The target is TsaE, a tRNA threonylcarbamoyladenosine biosynthesis protein from a Dehalococcoidia bacterium.

Target sequence: MTHTRVEFISRSPEDTQTFGKRMGQMAKANDIFLLTGPLGAGKTCLTQGIVWGLGCHEYARSPTFIIATIYQGRLPIYHLDLFRIESSLELLDIGVEEYLEGEGVCIIEWADRTNDLFPLDSIKINLEHTRNRTHRKITIIAPDTSSGNLLRDLVSGF

The site centres on the target's N-terminal strand, H3 to S10, with the following loop and helix, from R11 to M26, and the C-terminal residues nearby. The binder is an 80-residue miniprotein. Every structure here is a prediction, and every statement about binding is inferred from those structures, never measured.

Starting binder: LPPGVEARAFETEEEAEAYFERYVEERPDAYPVHGIWPAPGTDDFDSVILPFDEWAGPDALSIAELARAYREAVDAYLAQ

This is the structural model for those sequences.
Amino acid sequence: MTHTRVEFISRSPEDTQTFGKRMGQMAKANDIFLLTGPLGAGKTCLTQGIVWGLGCHEYARSPTFIIATIYQGRLPIYHLDLFRIESSLELLDIGVEEYLEGEGVCIIEWADRTNDLFPLDSIKINLEHTRNRTHRKITIIAPDTSSGNLLRDLVSGF
Amino acid sequence: LPPGVEARAFETEEEAEAYFERYVEERPDAYPVHGIWPAPGTDDFDSVILPFDEWAGPDALSIAELARAYREAVDAYLAQ
């Protein structure tokens, strides 16, 4: 399976939320967004954008302590934070498969904790700090088959 | 290629990423977009940088459409 990789710079939290909003506007049932990056890189900021783009006006907060929060936009939104998860067995215990196989959109922060459980057609988004402390490098990695639709839509307005 | 667009090949994704980081560092007011793809028939990677002067809301969609179109055109030309 081939992958397309796109990277760009967000220069503010507003840029990150605007990008997230576009992702949410284009998101489809069963889309899985795997968010990675260090603490403070903007994963929850991006999540807020996606939630708003899906038409849910709630304020997103990291569900670190409760692991999962559900919002309702034009699709169900399953917001997971795996920061406290250390093994694949812990993911199975919380029933992660039901979220991944559901009809909604999954937004998974700290997804690099147990990458092996996620579908290969998941859309990976990494946020990194740059030398400028207000900027972030955002990298999207998606396989050409399923994420080609979303990445293509983000890239070309398909 | 349109004015300001850079197309390059790299032996690894890491080299393409490092190039983009330097590109951004040298252009603190720009909002470039970098697409990186496996090059057909090789172990190399093709890349395109689109040079934009502001963060892209609707303009990102136009930028992204352009990157796809040029990647496809380059791939088609090289496959001849």
């Amino acid at each position: 399976m081939t992958h397309t990789r796109v990277e760009f710079i967000s220069r503010s939290p507003e840029d990150t939320q605007t990008f997230g909003k576009r992702m949410g506007q284009m998101a489809k049932a069963n889309d899985i967004f795997l968010l990675t990056g260090p603490l403070g890189a903007g994963k929850t900021c991006l999540t807020q954008g996606i939630v708003w783009g899906l038409g849910c006006h709630e304020y997103a907060r990291s569900p670190t302590f409760i692991i999962a929060t559900i919002y309702q936009g034009r699709l169900p939104i399953y917001h997971l934070d795996l920061f406290r998860i250390e093994s694949s067995l812990e993911l199975l215990d919380i029933g992660v498969e039901e979220y991944l196989e559901g009809e909604g959109v999954c937004i998974i922060e700290w997804a690099d904790r147990t990458n092996d459980l996620f579908p290969l057609d998941s859309i990976k988004i990494n946020l990194e700090h740059t030398r400028n402390r207000t900027h972030r490098k955002i990298t999207i990695i998606a396989p050409d088959t399923s994420s080609g639709n979303l990445l293509r839509d983000l890239v070309s307005g398909f | 290629l349109p004015p300001g667009v850079e197309a390059r090949a790299f032996e690894t994704e890491e080299e393409a990423e490092a190039y983009f980081e330097r590109y951004v560092e040298e252009r603190p007011d720009a909002y470039p977009v970098h697409g990186i793809w496996p090059a057909p028939g090789t172990d190399d990677f093709d890349s395109v940088i689109l040079p934009f002067d502001e963060w892209a809301g609707p303009d990102a969609l136009s930028i992204a459409e352009l990157a796809r179109a040029y990647r496809e055109a380059v791939d088609a030309y090289l496959a001849q």

At the start, binder H34 and I36, on the second strand, pair through their backbones with target E7 and R5. From the binder's first helix, F20 and V24 lie against the same target strand, while E17, E21 and E25 form salt bridges with target R5, K137 and R131, respectively. This design is the initial running best, and each trial edits the running best and is compared with it.

Q: Trial 1 makes Y31E in a binder loop and E65F in the second helix. What happens?

A: Predicted binding is reduced, and the variant cannot be placed reliably on the target. Y31 originally rests against target R11 and D15, whereas E65 has no lasting contact. Glutamate removes an aromatic surface and may bring negative charge near D15, but the two edits cannot be separated.

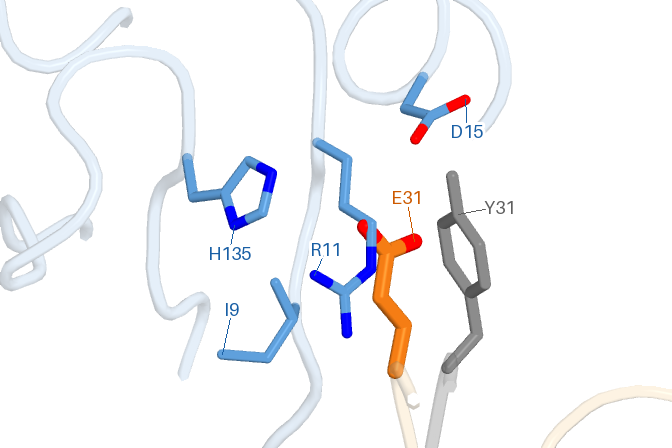
Y31E is overlaid on the earlier pose near target R11 and D15, with the old side chain gray, the new one orange and target residues blue. Throughout, dashed lines are the polar contacts of just the one model drawn; the text follows the consensus of the predictions, so the two can differ.

Q: How does trial 2 fare with V24L in the first helix and I36V and W37F in the second strand?

A: It is a poorer predicted binder, with no dependable pose. Before editing, V24 meets target I9, I36 pairs with R5 through its backbone, and W37 grazes T4. All three replacements stay hydrophobic, so size or shape may matter, though the contacts single out none.

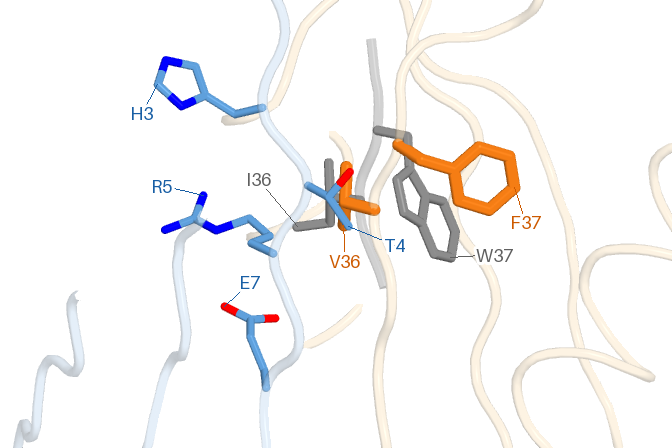
I36V and W37F are shown with target H3, T4, R5 and E7.

Q: Trial 3 combines F20L in the first helix with R71F in the second. What is the effect?

A: The modelled interaction gets weaker, and the binder's position becomes uncertain. F20 covers target E7 and F8 in the running best, while R71 makes no stable contact. Leucine may replace the flat ring poorly, although R71F could also contribute.

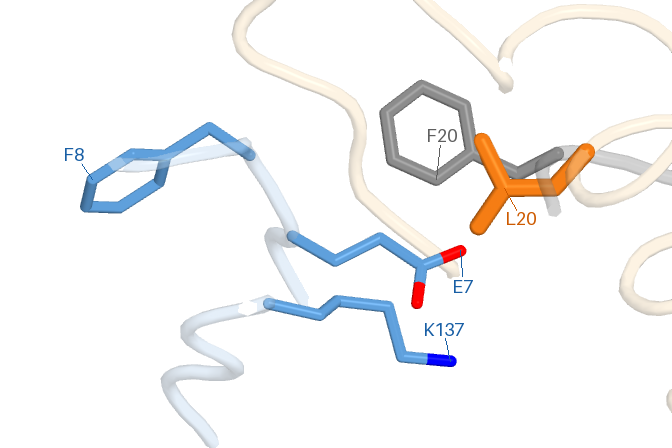
F20L is overlaid on the earlier pose beside target E7 and F8.

Q: What does P28N, in a binder loop, do in trial 4?

A: The variant is predicted to bind more weakly and has no trustworthy pose. P28 only brushes target R11, so lost contact explains little. Proline restricts the backbone, and asparagine may leave the loop less well organized.

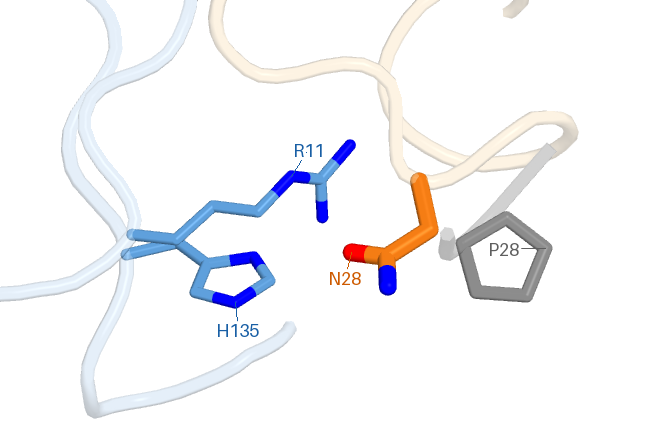
P28N is overlaid on the earlier pose near target R11 and H135.

Q: Trial 5 places V24D in the first helix. How does it compare?

A: Predicted binding is reduced, with no settled arrangement of the two chains. V24 provides a nonpolar partner for target I9. Aspartate is costly to shield from water and is a poor helix former, either of which could account for the result.

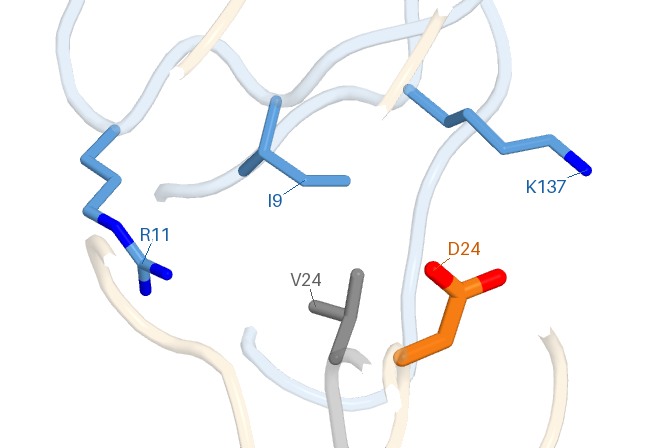
V24D is overlaid on the earlier pose with target I9, R11 and K137.

Q: What follows from F20R in the first helix and W55Y in a loop, in trial 6?

A: This is a poorer predicted binder whose placement is unreliable. F20 lies against target E7 and F8, and W55 just reaches F19. Arginine could in principle pair with E7, but it gives up the ring's nonpolar face. That is a plausible cost, although W55Y is not tested alone.

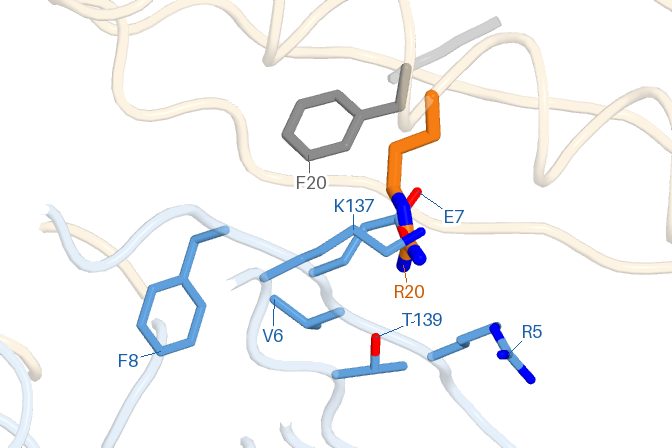
F20R is overlaid on the earlier pose near target E7, F8 and K137.

Q: Trial 7 makes E17L and F20L in the first helix and P32M in the second strand. What results?

A: The modelled interaction gets weaker, and no convincing pose emerges. E17 forms a salt bridge with target R5 while sitting near the like-charged E7. Leucine removes both the attraction and the possible repulsion. The F20 ring also goes, as does a proline that skims target E7, F8 and I9, so the cause remains ambiguous.

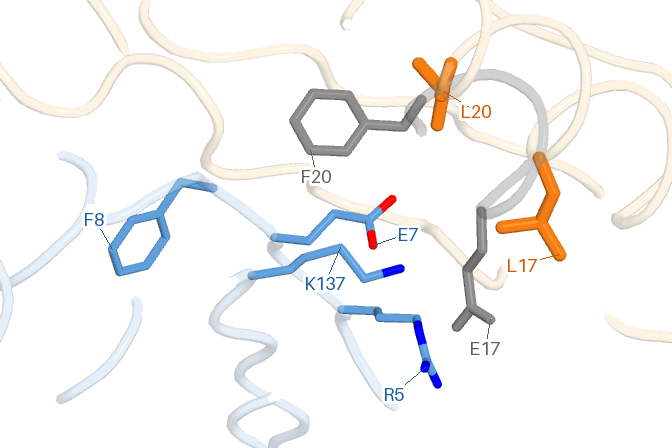
E17L and F20L are overlaid on the earlier pose with target R5, E7 and F8.

Q: How does the loop edit P28M fare in trial 8?

A: It is predicted to bind more weakly, again without a reliable pose. Methionine offers more nonpolar surface than the proline that grazes target R11, to no apparent benefit. Since polar and nonpolar replacements both do worse, proline's backbone constraint probably matters.

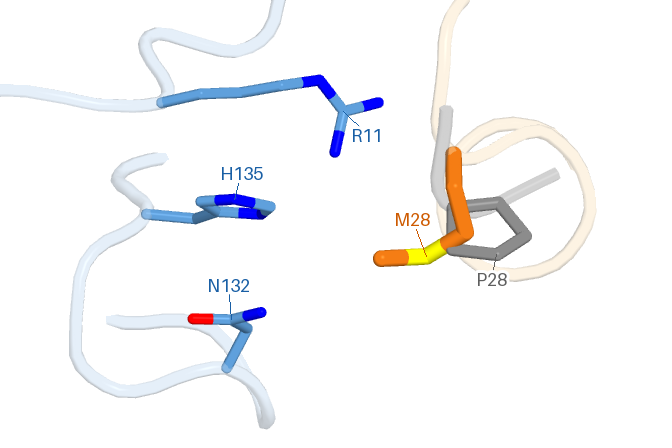
P28M is overlaid on the earlier pose near target R11, N132 and H135.

Q: Trial 9 joins the loop edit W55F with I63T and Y70L in the second helix. What happens?

A: Predicted binding is improved, and all three edits enter the running best. Positions 55 and 63 lose faint contacts with target F19 and V155, while L70 gains a faint one with L151. The pose shifts, taking the ring of binder Y31 from target R11 to F8 and loosening binder H34's packing against E7. Smaller side chains may let the binder settle differently, but these contacts do not clearly explain the gain.

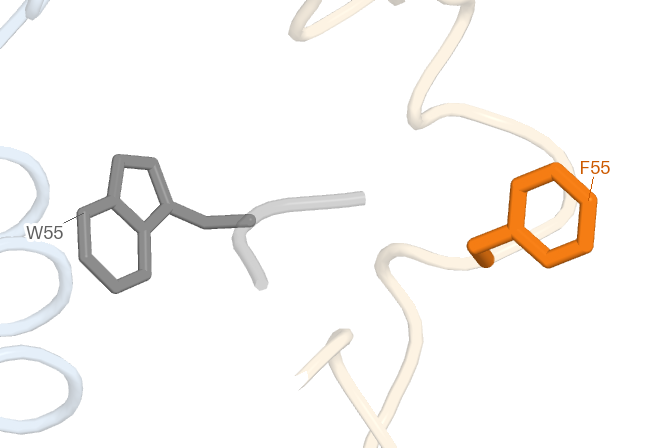
W55F is shown with the old binder overlaid on the new pose, with no target residue near enough to draw.

Q: What do E21V in the first helix and W37Q in the second strand do in trial 10?

A: They give a poorer predicted binder with an uncertain pose. In the running best, E21 touches target I9 and forms salt bridges with R131 and K137, while W37 rests on T4. Valine cannot pair with those charges and glutamine lacks tryptophan's broad ring, so either loss could be responsible.

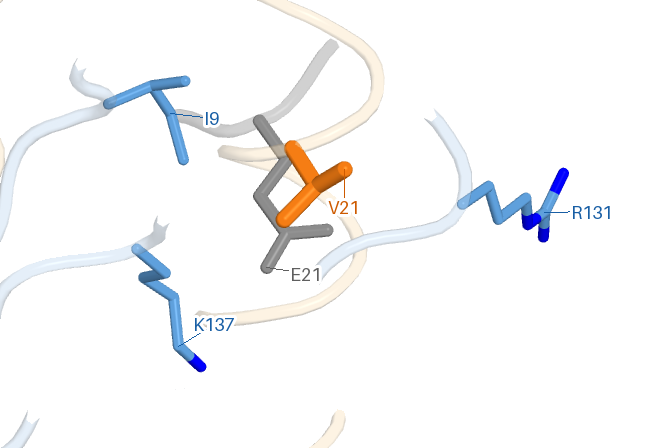
E21V is shown with target I9, R131 and K137.

Q: Trial 11 introduces E13Y in the first helix and G35D in the second strand. How does it fare?

A: Predicted binding is reduced, and the complex cannot be modelled with confidence. Tyrosine cannot keep the salt bridge that E13 makes with target R5. G35 sits lightly against R5 and V6, where aspartate may force a charge into nonpolar surroundings. Neither effect is isolated.

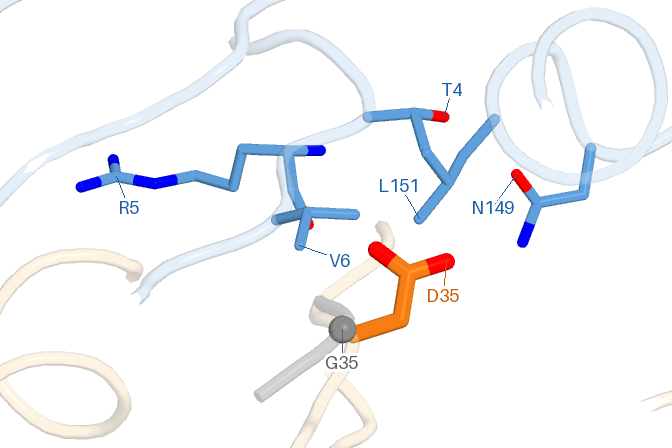
G35D is overlaid on the earlier pose near target R5, V6 and L151.

Q: What comes of G35I in the second strand with L61Q in a loop, in trial 12?

A: The variant is predicted to bind much more tightly and becomes the running best with both edits. Where glycine hardly meets the target, I35 nestles against V6 and F158. Q61 loses leucine's faint contact with target R22. As the pose shifts, binder E17 comes against target E7 and binder F52 against R22. Isoleucine suits strands and plausibly fills a hydrophobic gap, though this trial alone cannot assign the credit.

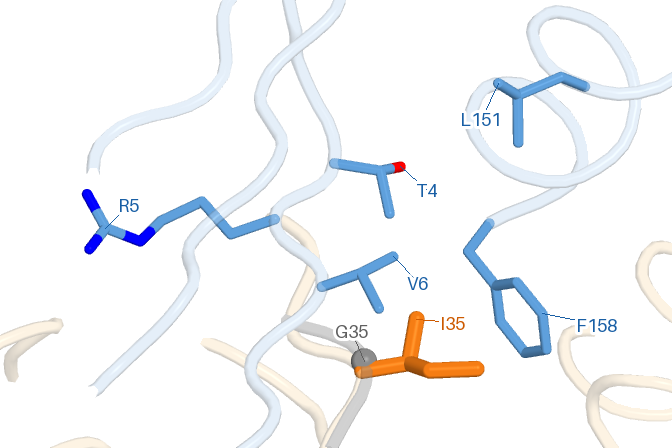
G35I is shown with target V6, L151 and F158.

Q: Trial 13 makes H34N and W37F, both in the second strand. What is the effect?

A: The modelled interaction gets weaker. N34 keeps the backbone pairing with target E7 and adds another hydrogen bond to it. However, F37 touches target T4 where W37 reaches F158, and binder I35 loses contact with V6. The lost hydrophobic packing may outweigh the polar gain.

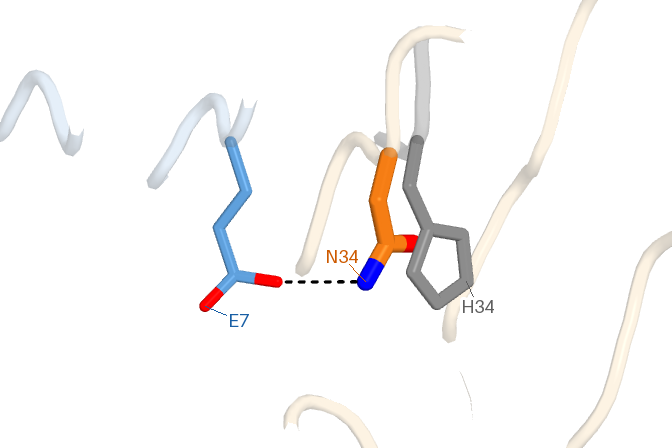
H34N is shown beside target E7.

Q: How does trial 14 fare with E17Q in the first helix, A30H in a loop and R71K in the second helix?

A: It is a poorer predicted binder. Q17 hydrogen bonds to target E7, relieving the like-charge pairing but giving up salt bridges with R5 and K137. H30 retains the backbone hydrogen bond to R11. K71 only grazes target V155, whereas R71 lies against F158. The lost salt bridges and the lost arginine packing are both reasonable suspects.

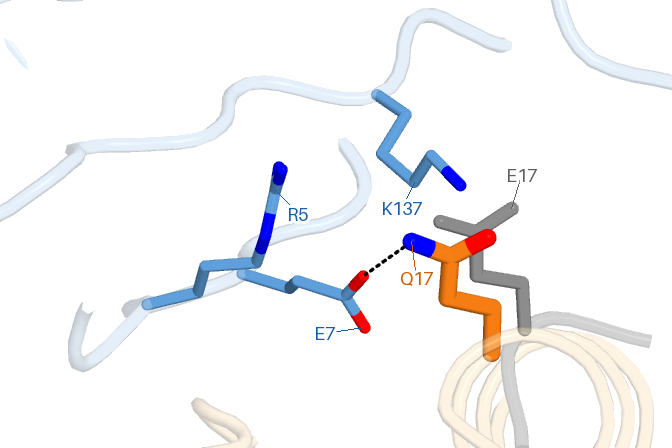
E17Q is shown with target R5, E7 and K137.

Q: What does E21W, in the first helix, do in trial 15?

A: Predicted binding is greatly reduced, and no credible pose remains. This edit alone removes the salt bridge with target K137 and introduces a bulky ring. Together with the variant containing E21V, it suggests that this position favors an acid over a hydrophobic side chain.

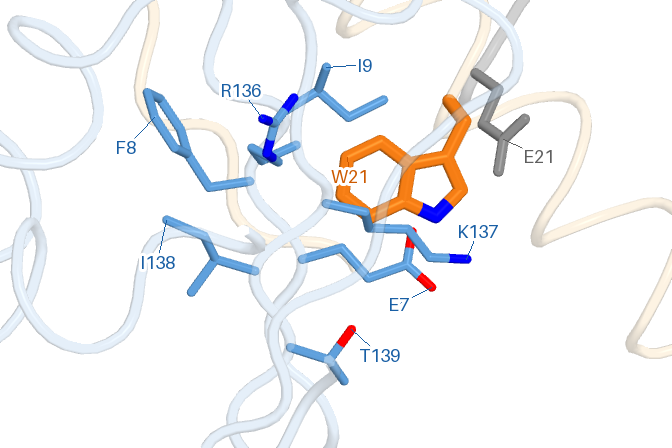
E21W is overlaid on the earlier pose near target I9 and K137.

Q: Trial 16 restores the original loop residue with Q61L. What happens?

A: The modelled interaction gets much stronger, and L61 stays in the running best. Q61 has no persistent contact, whereas the L61 backbone hydrogen bonds to target R22. The pose shifts, bringing binder E13 against target H3 and binder Y31 against R11, with a hydrogen bond to its backbone. Binder E17, F20 and V24 lose contacts with target K137, I9 and R11, respectively.

Glutamine has the same backbone groups, so leucine probably helps indirectly by positioning the loop. This design also differs from that of trial 9 only by G35I, which now earns the credit for the large predicted gain between them.

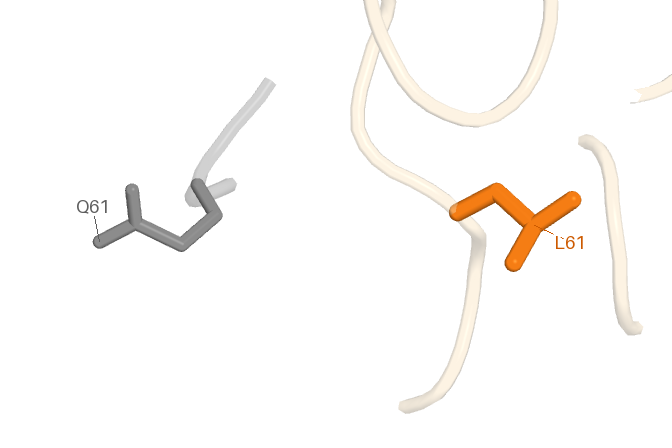
Q61L is shown with the old binder overlaid on the new pose, with no target residue close enough to draw.

Q: What results from E13W in the first helix and R71Y in the second, in trial 17?

A: The variant is predicted to bind far more weakly. W13 lies against target H3 and R5 but lacks glutamate's hydrogen bond to H3. Y71 meets target R152, giving up arginine's hydrogen bond to the G157 backbone and its contact with F158. Binder I36 and F55 also lose packing against target R5 and M23. The rings apparently do not make up for these losses, though their separate effects are unknown.

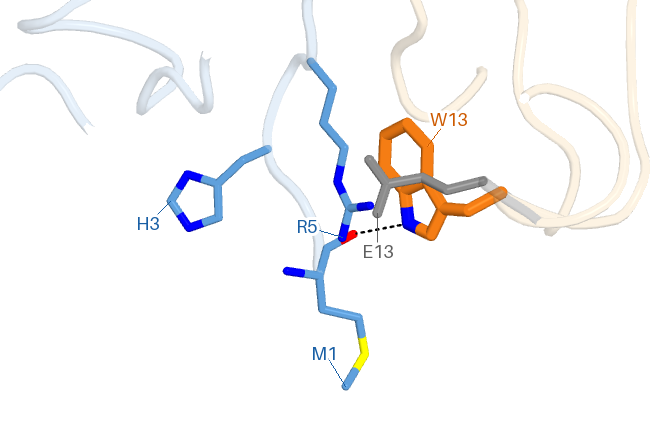
E13W is shown near target H3 and R5, with the old binder overlaid on the new pose.

Q: Trial 18 combines I35A in the second strand, A56P in a loop and L70F in the second helix. How does it compare?

A: It is a much poorer predicted binder. A35 scarcely reaches target V6, P56 loses alanine's contact with T18, and F70 meets L151 instead of L154 and F158. The pose shifts, separating binder E13 from target H3 and binder Y31 from F8, despite new contacts elsewhere. Shrinking residue 35 probably reopens the gap seen with glycine, but the other edits may share the blame.

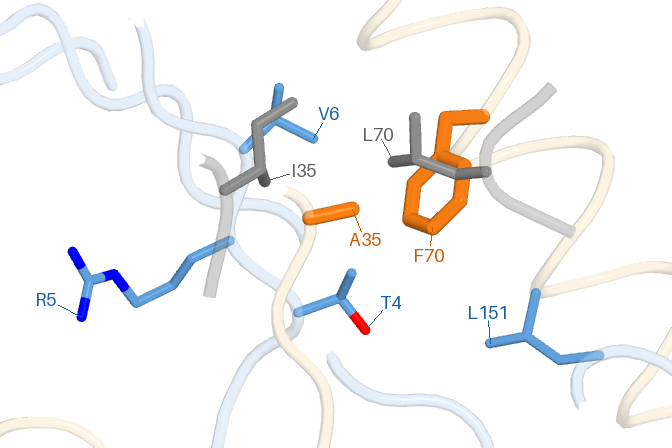
L70F and I35A are shown with target V6 and L151, with the old binder overlaid on the new pose.

Q: What is the effect of the loop edit Y31Q in trial 19?

A: Predicted binding is sharply reduced. Y31 lies against target F8, R11 and D15 and hydrogen bonds to D15 and the R11 backbone, whereas Q31 holds no lasting contact. The pose shifts, and binder P28 loses its backbone hydrogen bond to R11. Tyrosine's combination of ring and hydroxyl seems important, consistent with the variant containing Y31E.

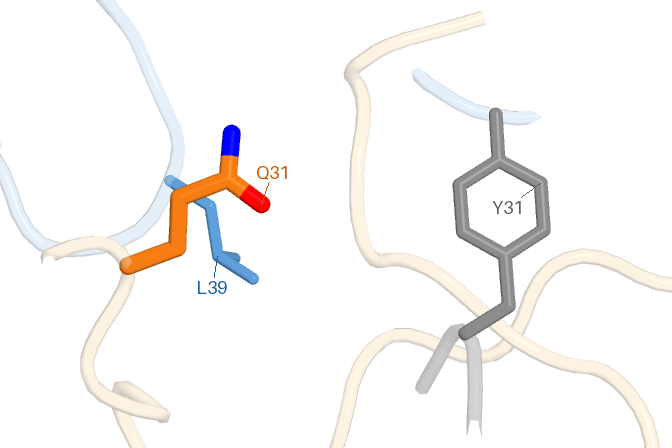
Y31Q is shown near target L39, with the old binder overlaid on the new pose.

The overall best is the design from trial 16, carrying G35I, W55F, I63T and Y70L. It is a far better predicted binder than the start, and its interface is modelled with confidence.

Final binder: LPPGVEARAFETEEEAEAYFERYVEERPDAYPVHIIWPAPGTDDFDSVILPFDEFAGPDALSTAELARALREAVDAYLAQ

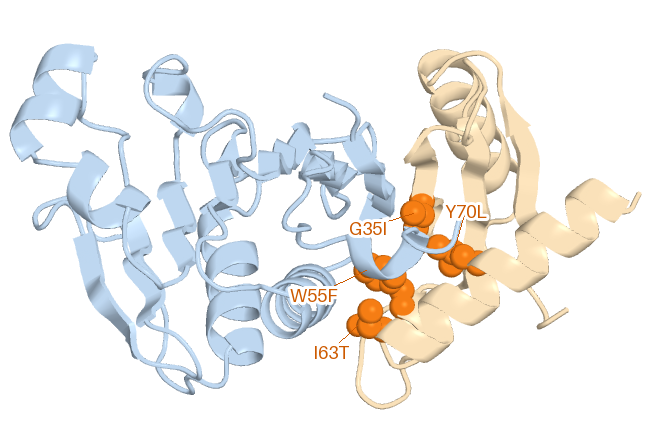
The final complex is shown with the target pale blue, the binder pale orange and side chains that differ from the start as orange spheres.

The predictions favor a binder that pairs its strand with target R5 and E7, through positions 36 and 34, and surrounds that pairing with fitted hydrophobic side chains. The clearest preferences are isoleucine at 35 against target V6, tyrosine at 31 between F8, R11 and D15, and leucine at 61 in the loop by R22. Binder W37, L70 and R71 gather around target F158, while F52 and F55 cover the helix around F19 and T63 hydrogen bonds to R22, although their individual contributions are untested.

Along the binder's first helix, the models favor keeping F20 and V24 against the target strand, and glutamates at 13, 17 and 21 near its polar and basic residues. Proline at 28 appears to support the adjoining loop. The predictions argue against charge at the nonpolar positions 24 and 35, a very small residue at 35, loss of the ring at 31, and bulky aromatics in place of the glutamates.